# A nanobody against an Actinomyces hydrolase

The binder covers a patch where a helix runs beside a strand, bordered by loops and a second helix. This surface mixes greasy side chains with acidic ones and belongs to an Actinomyces alpha/beta hydrolase family protein, possibly a single domain of it. Every structure and binding outcome here is computed, not measured.

Target: AWEAALGVIAAELPKSPIPPFLGGHSFGAALAAVSVLRGMSSPRGVLLRSGAYDRYATPSGFEHDRRTAASDPSLYSMMTILPSTRAHRDIPFLLTCGDSDENSATTPEQSLYLYENLLVADADVTLSVFPGEGHVFSSRQSIVDRRRLEDNWMNEHIQSPQQSHHQ

Starting nanobody: EVQLQESGGGLVQAGGSLRLSCAASGSDVSRYDHGWYRQAPGKQREVVAVIFSNGVTLYVDSVKGRFTISRDNAKNTVYLQMNSLKPEDTAVYYCNVRRPRRSSNREWGKGTLVTVSS

In silico complex, binder last:
């Protein structure tokens, strides 16, 4: 299920070398976060939905993968990202999740842990938690509200308000 | 300017309860997210619980089920109810106000000491 969730959230940008926004859901959110926090990409901003960011904060083994921290410590270390450099300070993060996400790898505490680590690193980070929502949002209101939040957030993080060639 | 004042700390026996208060001035507590943090001697400050402006609450695993964060908008105060206290809960407890769009939580209280004896 996680492998199908990878995605990139992009905004229409003016003609410039300004990089796009990067985003993902679930395991895709983890990959997006790793990409930025390890300096592999430098998007304008990162939008993360219901991610798994600290493998050590999940149960031993999960879903189809029976490996544990004891049996595969290098995998657990590789799949856990904590901000350790200042390179990502200039890249804003938006984290969203549901407070009822029962997927053992992507509980809302996963988003809280990444959020707090980013705050300690002086990163620009926002966390929004949607009441009553699970791993995949199901309420029309929550889906619309998250889309609106993401759109508004991206508009706030556009630094060059040059005339849009789109209009 | 937002000012935050913690109170309610003290010495308590293991298994006991305390309620911490974080009185705010200069800001409406319903407008922003608020958090409780703690710092034990020689350790880094860590998050304990957060209450979001929409009323959602989250807790770190070590306190889930024992601690409850809440707010009283009329008194402009955020609370932390701490039940079933353990010696490892001994720390200075701080509250803050958090803004959704910003990385820094610049408005901290001065802290209140909680000591849990075994």

Numbering runs sequentially along each chain, without an antibody scheme. All substitutions are in the nanobody, and each mutant is built on and compared with the baseline, the best design so far.

## CDR2 and the target's strand

Problem: What does Asn54→Ser do in CDR2?

Solution: It makes a much poorer predicted binder. Asn54 hydrogen-bonds to the backbone of target Val129, whereas the mutant has no reliable pose. Serine is also polar, but may be too short to make that bond.

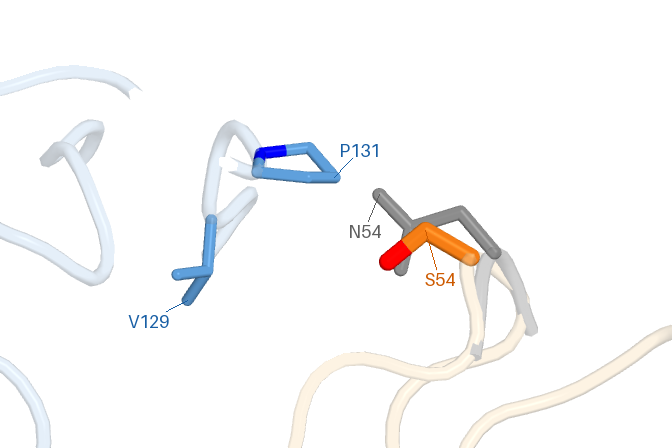
Asn54→Ser near target Val129 and Pro131, with the old side chain gray, the new one orange and target residues blue. Throughout, dashed lines are the polar contacts of just the one model drawn; some don't hold up in repeat predictions, and the text doesn't count them.

Problem: How do Phe52→Leu and Asn54→Ala fare together?

Solution: They are expected to reduce affinity sharply. Phe52 rests on target Leu127 and Val129. The mutant gives up both this ring and the Asn54 amide and is not placed with confidence, so either loss could be responsible.

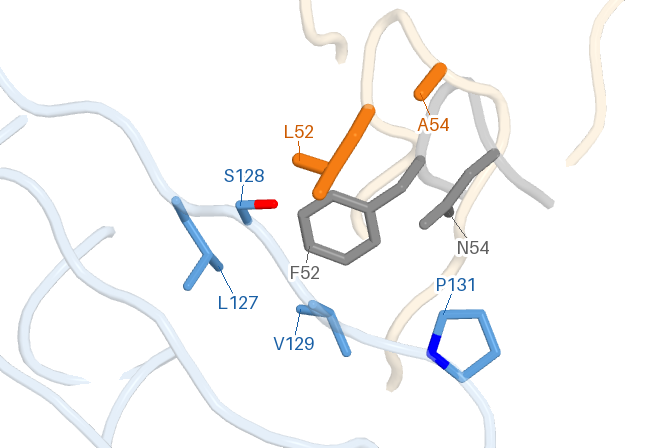
Phe52→Leu and Asn54→Ala near target Leu127, Ser128, Val129 and Pro131.

Problem: What follows from Val56→Phe, further along CDR2?

Solution: A far poorer predicted binder results. Val56 fits against target Asp99, Val129 and Pro131. With phenylalanine the pose becomes uncertain, perhaps because the ring is too bulky.

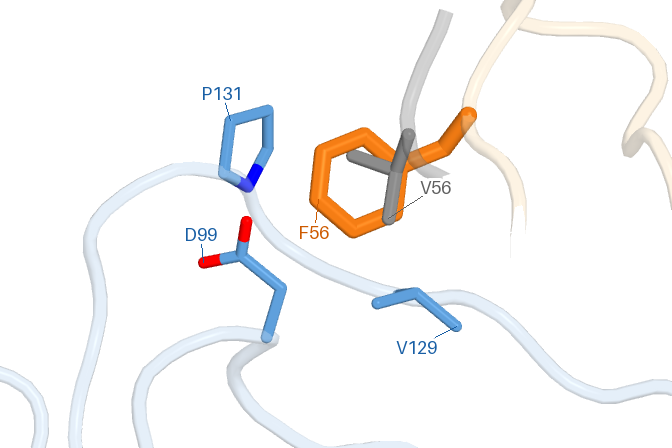
Val56→Phe near target Asp99, Val129 and Pro131.

Problem: What if Phe52→Ile accompanies Leu58→Ile?

Solution: Expected affinity falls steeply. Leu58 lies against target Pro108 and Leu112 on the helix, while Phe52 covers the strand. Both positions stay hydrophobic, yet no dependable pose emerges, suggesting that shape matters at one or both.

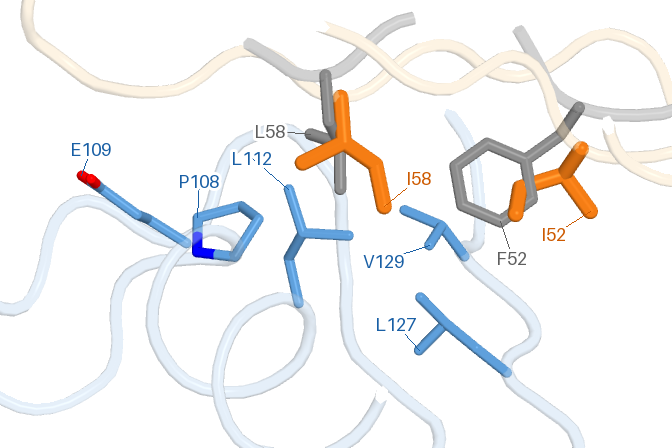
Phe52→Ile and Leu58→Ile near target Pro108, Glu109, Leu112, Leu127 and Val129.

Problem: How does Asn54→Leu compare with the baseline?

Solution: It is a much poorer predicted binder, with no settled pose. Leucine is close to asparagine in size, but its side chain cannot hydrogen-bond to target Val129. Taken with serine, this suggests a need for both reach and polarity.

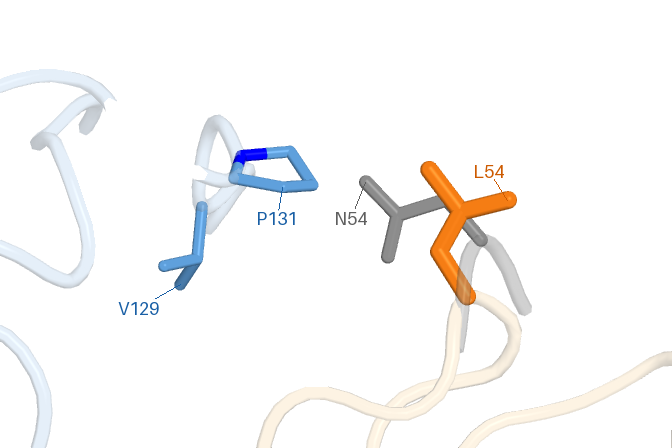
Asn54→Leu near target Val129 and Pro131.

Problem: What comes of Phe52→Asn with Leu58→Ser?

Solution: The pair is expected to reduce affinity greatly, and the pose is uncertain. Smaller polar side chains probably cover target Leu112, Leu127 and Val129 poorly, though their separate effects are unknown.

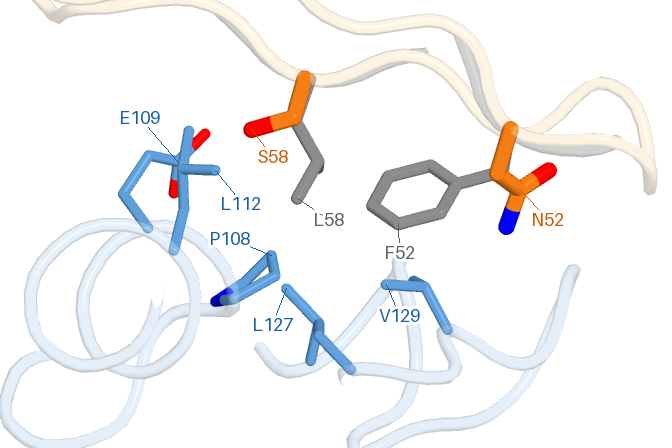
Phe52→Asn and Leu58→Ser, overlaid on the baseline pose, near target Pro108, Glu109, Leu112, Leu127 and Val129.

## CDR3 and the neighbouring loops

Problem: What happens with Asp33→Gln in CDR1 and Arg101→Leu in CDR3?

Solution: This mutant is a far poorer predicted binder and cannot be placed reliably. Asp33 has no lasting target contact, while Arg101 forms a salt bridge with target Glu156. Losing that bridge is a plausible cause, but neither substitution is tested alone.

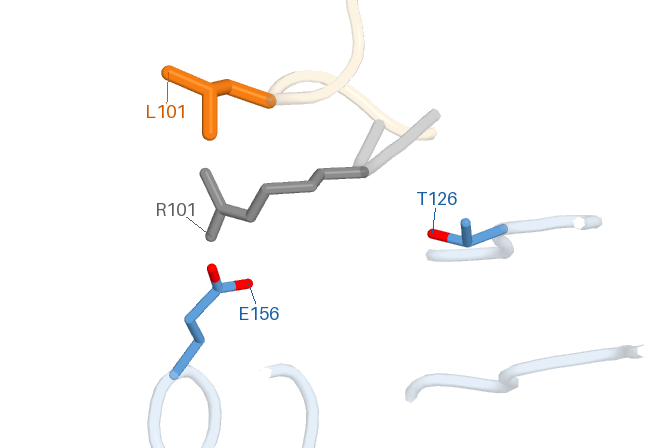
Arg101→Leu, overlaid on the baseline pose, near target Thr126 and Glu156.

Problem: Back in CDR2, what does Phe52→Trp do?

Solution: It is expected to reduce affinity severely. Tryptophan is still aromatic, but no confident pose remains. Its larger ring system may not fit where phenylalanine meets target Leu127 and Val129.

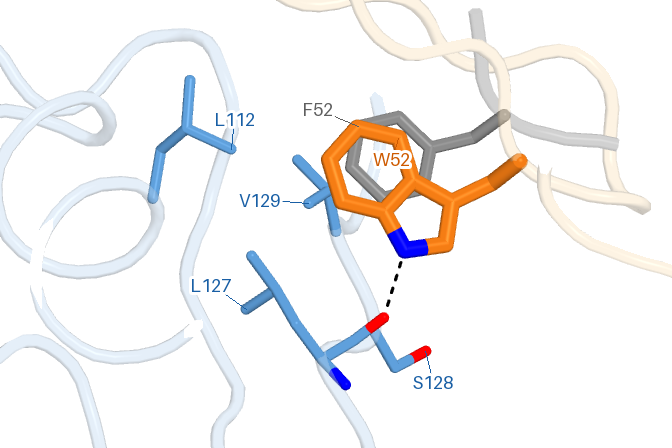
Phe52→Trp near target Leu112, Leu127, Ser128 and Val129.

Problem: What is the effect of Arg98→Lys in CDR3?

Solution: It gives a better predicted binder and becomes the baseline. Arg98 leans on target Tyr115 and forms a salt bridge with Glu116, whereas Lys98 lies against target Leu119 instead. The slimmer side chain may fit more easily, but the contacts do not explain why giving up a salt bridge pays.

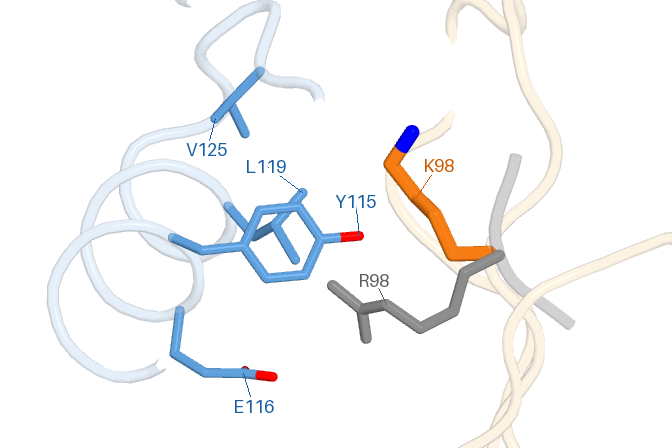
Arg98→Lys near target Tyr115, Glu116, Leu119 and Val125.

## CDR1 and CDR3

Problem: How does the Lys98 baseline respond to Arg31→Glu and Asp33→Glu in CDR1?

Solution: Expected affinity is about the same, so neither is kept. Position 31 makes no steady contact either way. Asp33 only grazes target Tyr115, while the longer Glu33 hydrogen-bonds to it and packs against it. Binder Val47 also reaches target Leu112, but these additions bring no clear gain.

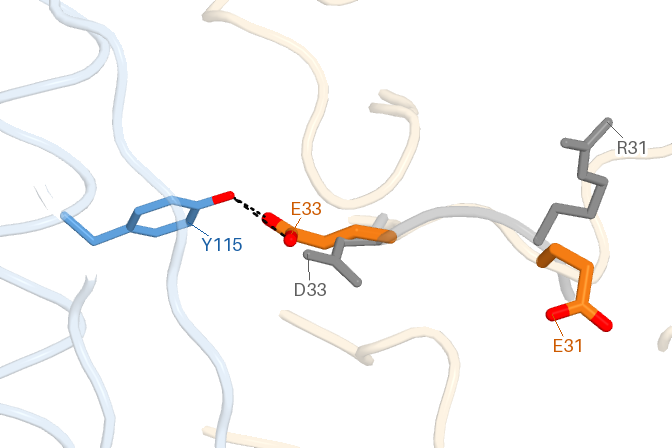
Arg31→Glu and Asp33→Glu with target Tyr115.

Problem: What about Arg99→Lys in CDR3?

Solution: Predicted binding hardly changes, and the baseline stays. The charge is preserved, and neither side chain keeps in contact with the target.

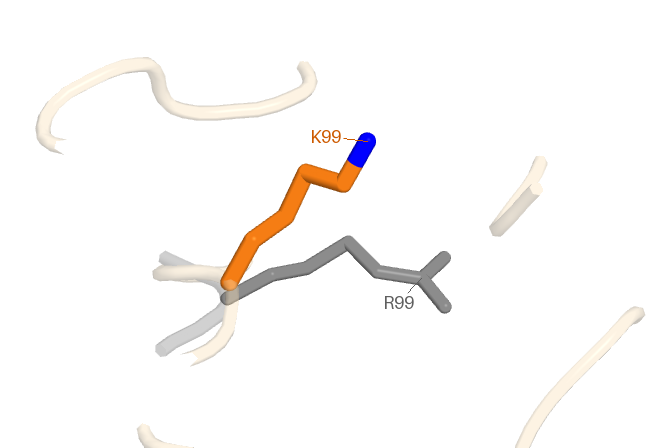
Arg99→Lys, with no target residue close enough to draw.

Problem: What does Asp28→Pro do in CDR1?

Solution: The mutant is an equivalent predicted binder and is not adopted. Proline restricts the backbone, but neither residue engages the target, which probably explains the tolerance.

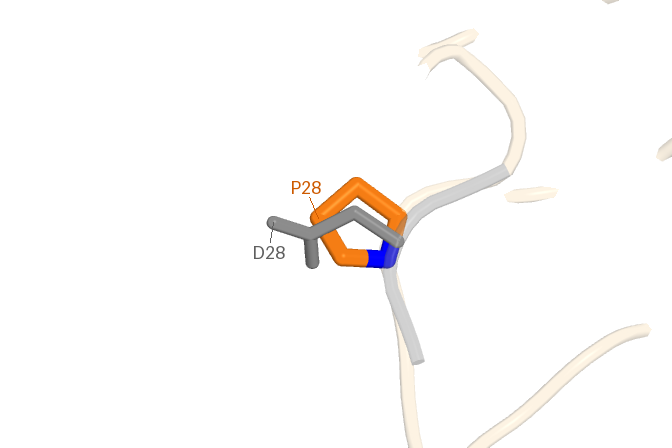
Asp28→Pro, with no target residue close enough to draw.

## Across the helix and strand

Problem: How does Leu58→Asn fare in CDR2?

Solution: It is a much poorer predicted binder, lacking a trustworthy pose. An amide of similar size replaces the hydrocarbon that meets target Pro108 and Leu112, so this spot appears to need a nonpolar partner.

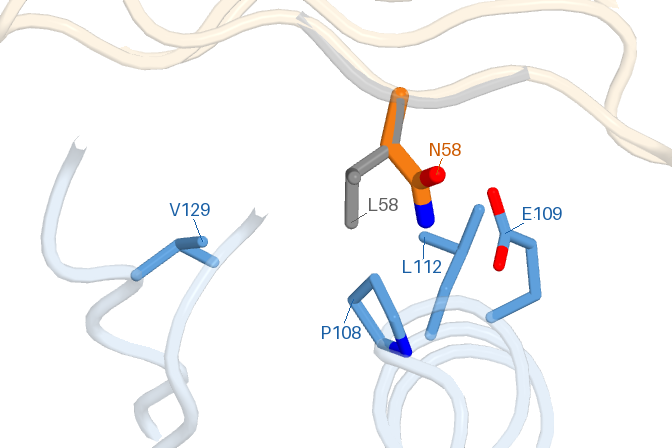
Leu58→Asn, overlaid on the baseline pose, near target Pro108, Glu109, Leu112 and Val129.

Problem: What results from Asp33→Glu in CDR1 with Pro100→Gly in CDR3?

Solution: The pair is expected to enhance affinity, and both join Lys98 in the baseline. Glu33 again turns a glancing touch on target Tyr115 into packing and a hydrogen bond, and binder Val47 reaches target Leu112. This time binder Lys98 also packs against and hydrogen-bonds to Tyr115. Position 100 has no steady contact before or after, but glycine may let CDR3 settle differently. Neither substitution is tested alone, so the credit belongs to the pair.

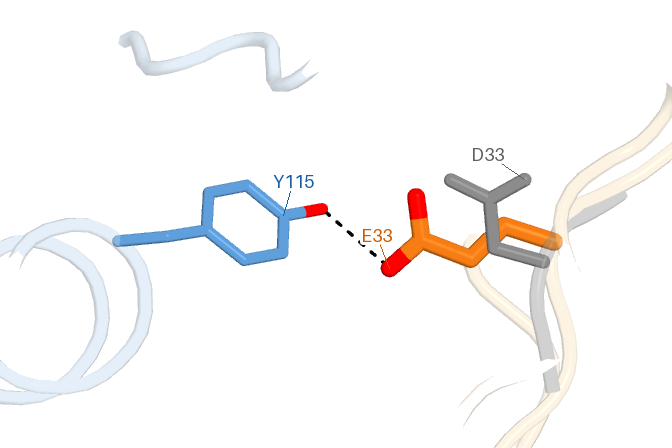
Asp33→Glu with target Tyr115.

Problem: What do Phe52→Glu and Lys98→Pro do together?

Solution: They are expected to reduce affinity drastically, leaving the pose uncertain. Glutamate brings charge to the greasy target Leu127 and Val129. Proline cannot reproduce the hydrogen bonds Lys98 now makes to target Tyr115 and the Val125 backbone. Either could account for the loss.

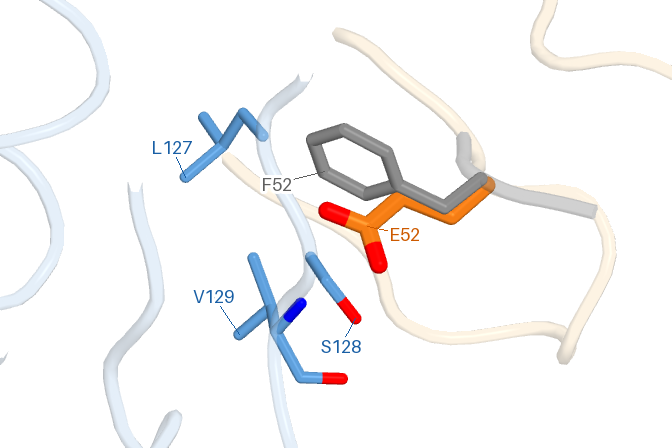
Phe52→Glu, overlaid on the baseline pose, near target Leu127, Ser128 and Val129.

Problem: And Phe52→Gly by itself?

Solution: This is a far poorer predicted binder. The packing on target Leu127 and Val129 disappears, and glycine makes no steady contact. Alongside tryptophan, this suggests that the site needs filling to about phenylalanine's size.

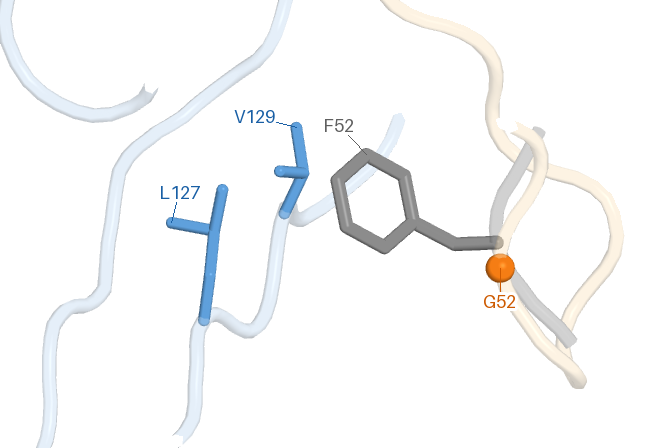
Phe52→Gly near target Leu127 and Val129.

Problem: What does Tyr59→Leu change in CDR2?

Solution: Expected affinity stays level, and the baseline is retained. Tyr59 merely brushes target Glu109 and Leu112, and leucine brushes only Glu109, so little seems to depend on this ring.

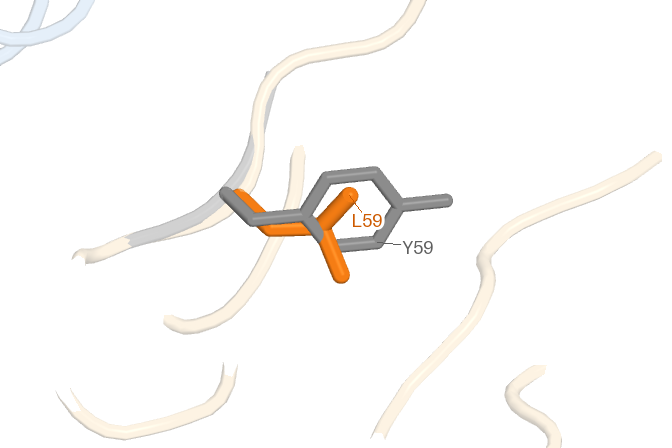
Tyr59→Leu, with no target residue close enough to draw.

## The whole interface

The best design carries Asp33→Glu, Arg98→Lys and Pro100→Gly. It is a far better predicted binder than the start, with a confidently modelled interface.

Final nanobody: EVQLQESGGGLVQAGGSLRLSCAASGSDVSRYEHGWYRQAPGKQREVVAVIFSNGVTLYVDSVKGRFTISRDNAKNTVYLQMNSLKPEDTAVYYCNVKRGRRSSNREWGKGTLVTVSS

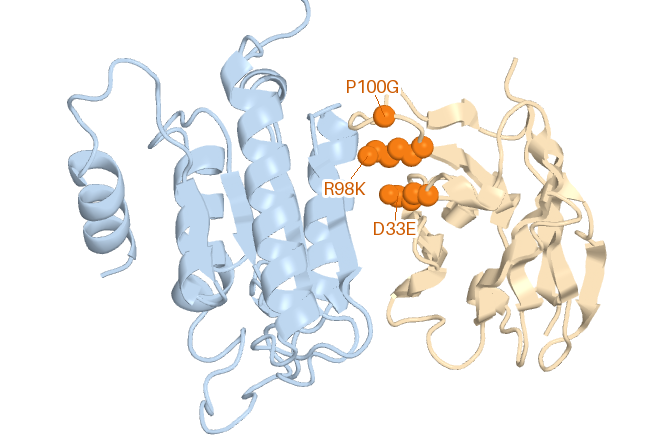
The final complex, with the target pale blue, the binder pale orange and side chains that differ from the start as orange spheres.

The predictions favor a closely fitted CDR2. Binder Phe52 supplies a ring over target Leu127 and Val129, and Asn54 an amide for the Val129 backbone. Val56 provides a compact hydrophobic group beside target Pro131, and Leu58 a nonpolar one on Pro108 and Leu112.

At target Tyr115, they favor side chains that both pack and hydrogen-bond: binder Lys98 and Glu33, with flexible Gly100 in CDR3. In the final model, binder Arg101 pairs with target Asp124 and Glu156, and binder residues 102 to 104 hydrogen-bond to target Asp122. Along the helix, binder Lys64 pairs with target Glu109, while binder Tyr37 and Arg106 engage Glu116, although these three binder positions are never varied.

The predictions argue against extra bulk at binder positions 52 and 56, removing the ring at 52, replacing the amide at 54 and putting a polar group at 58. The substitutions tried at 28, 59 and 99 make little predicted difference.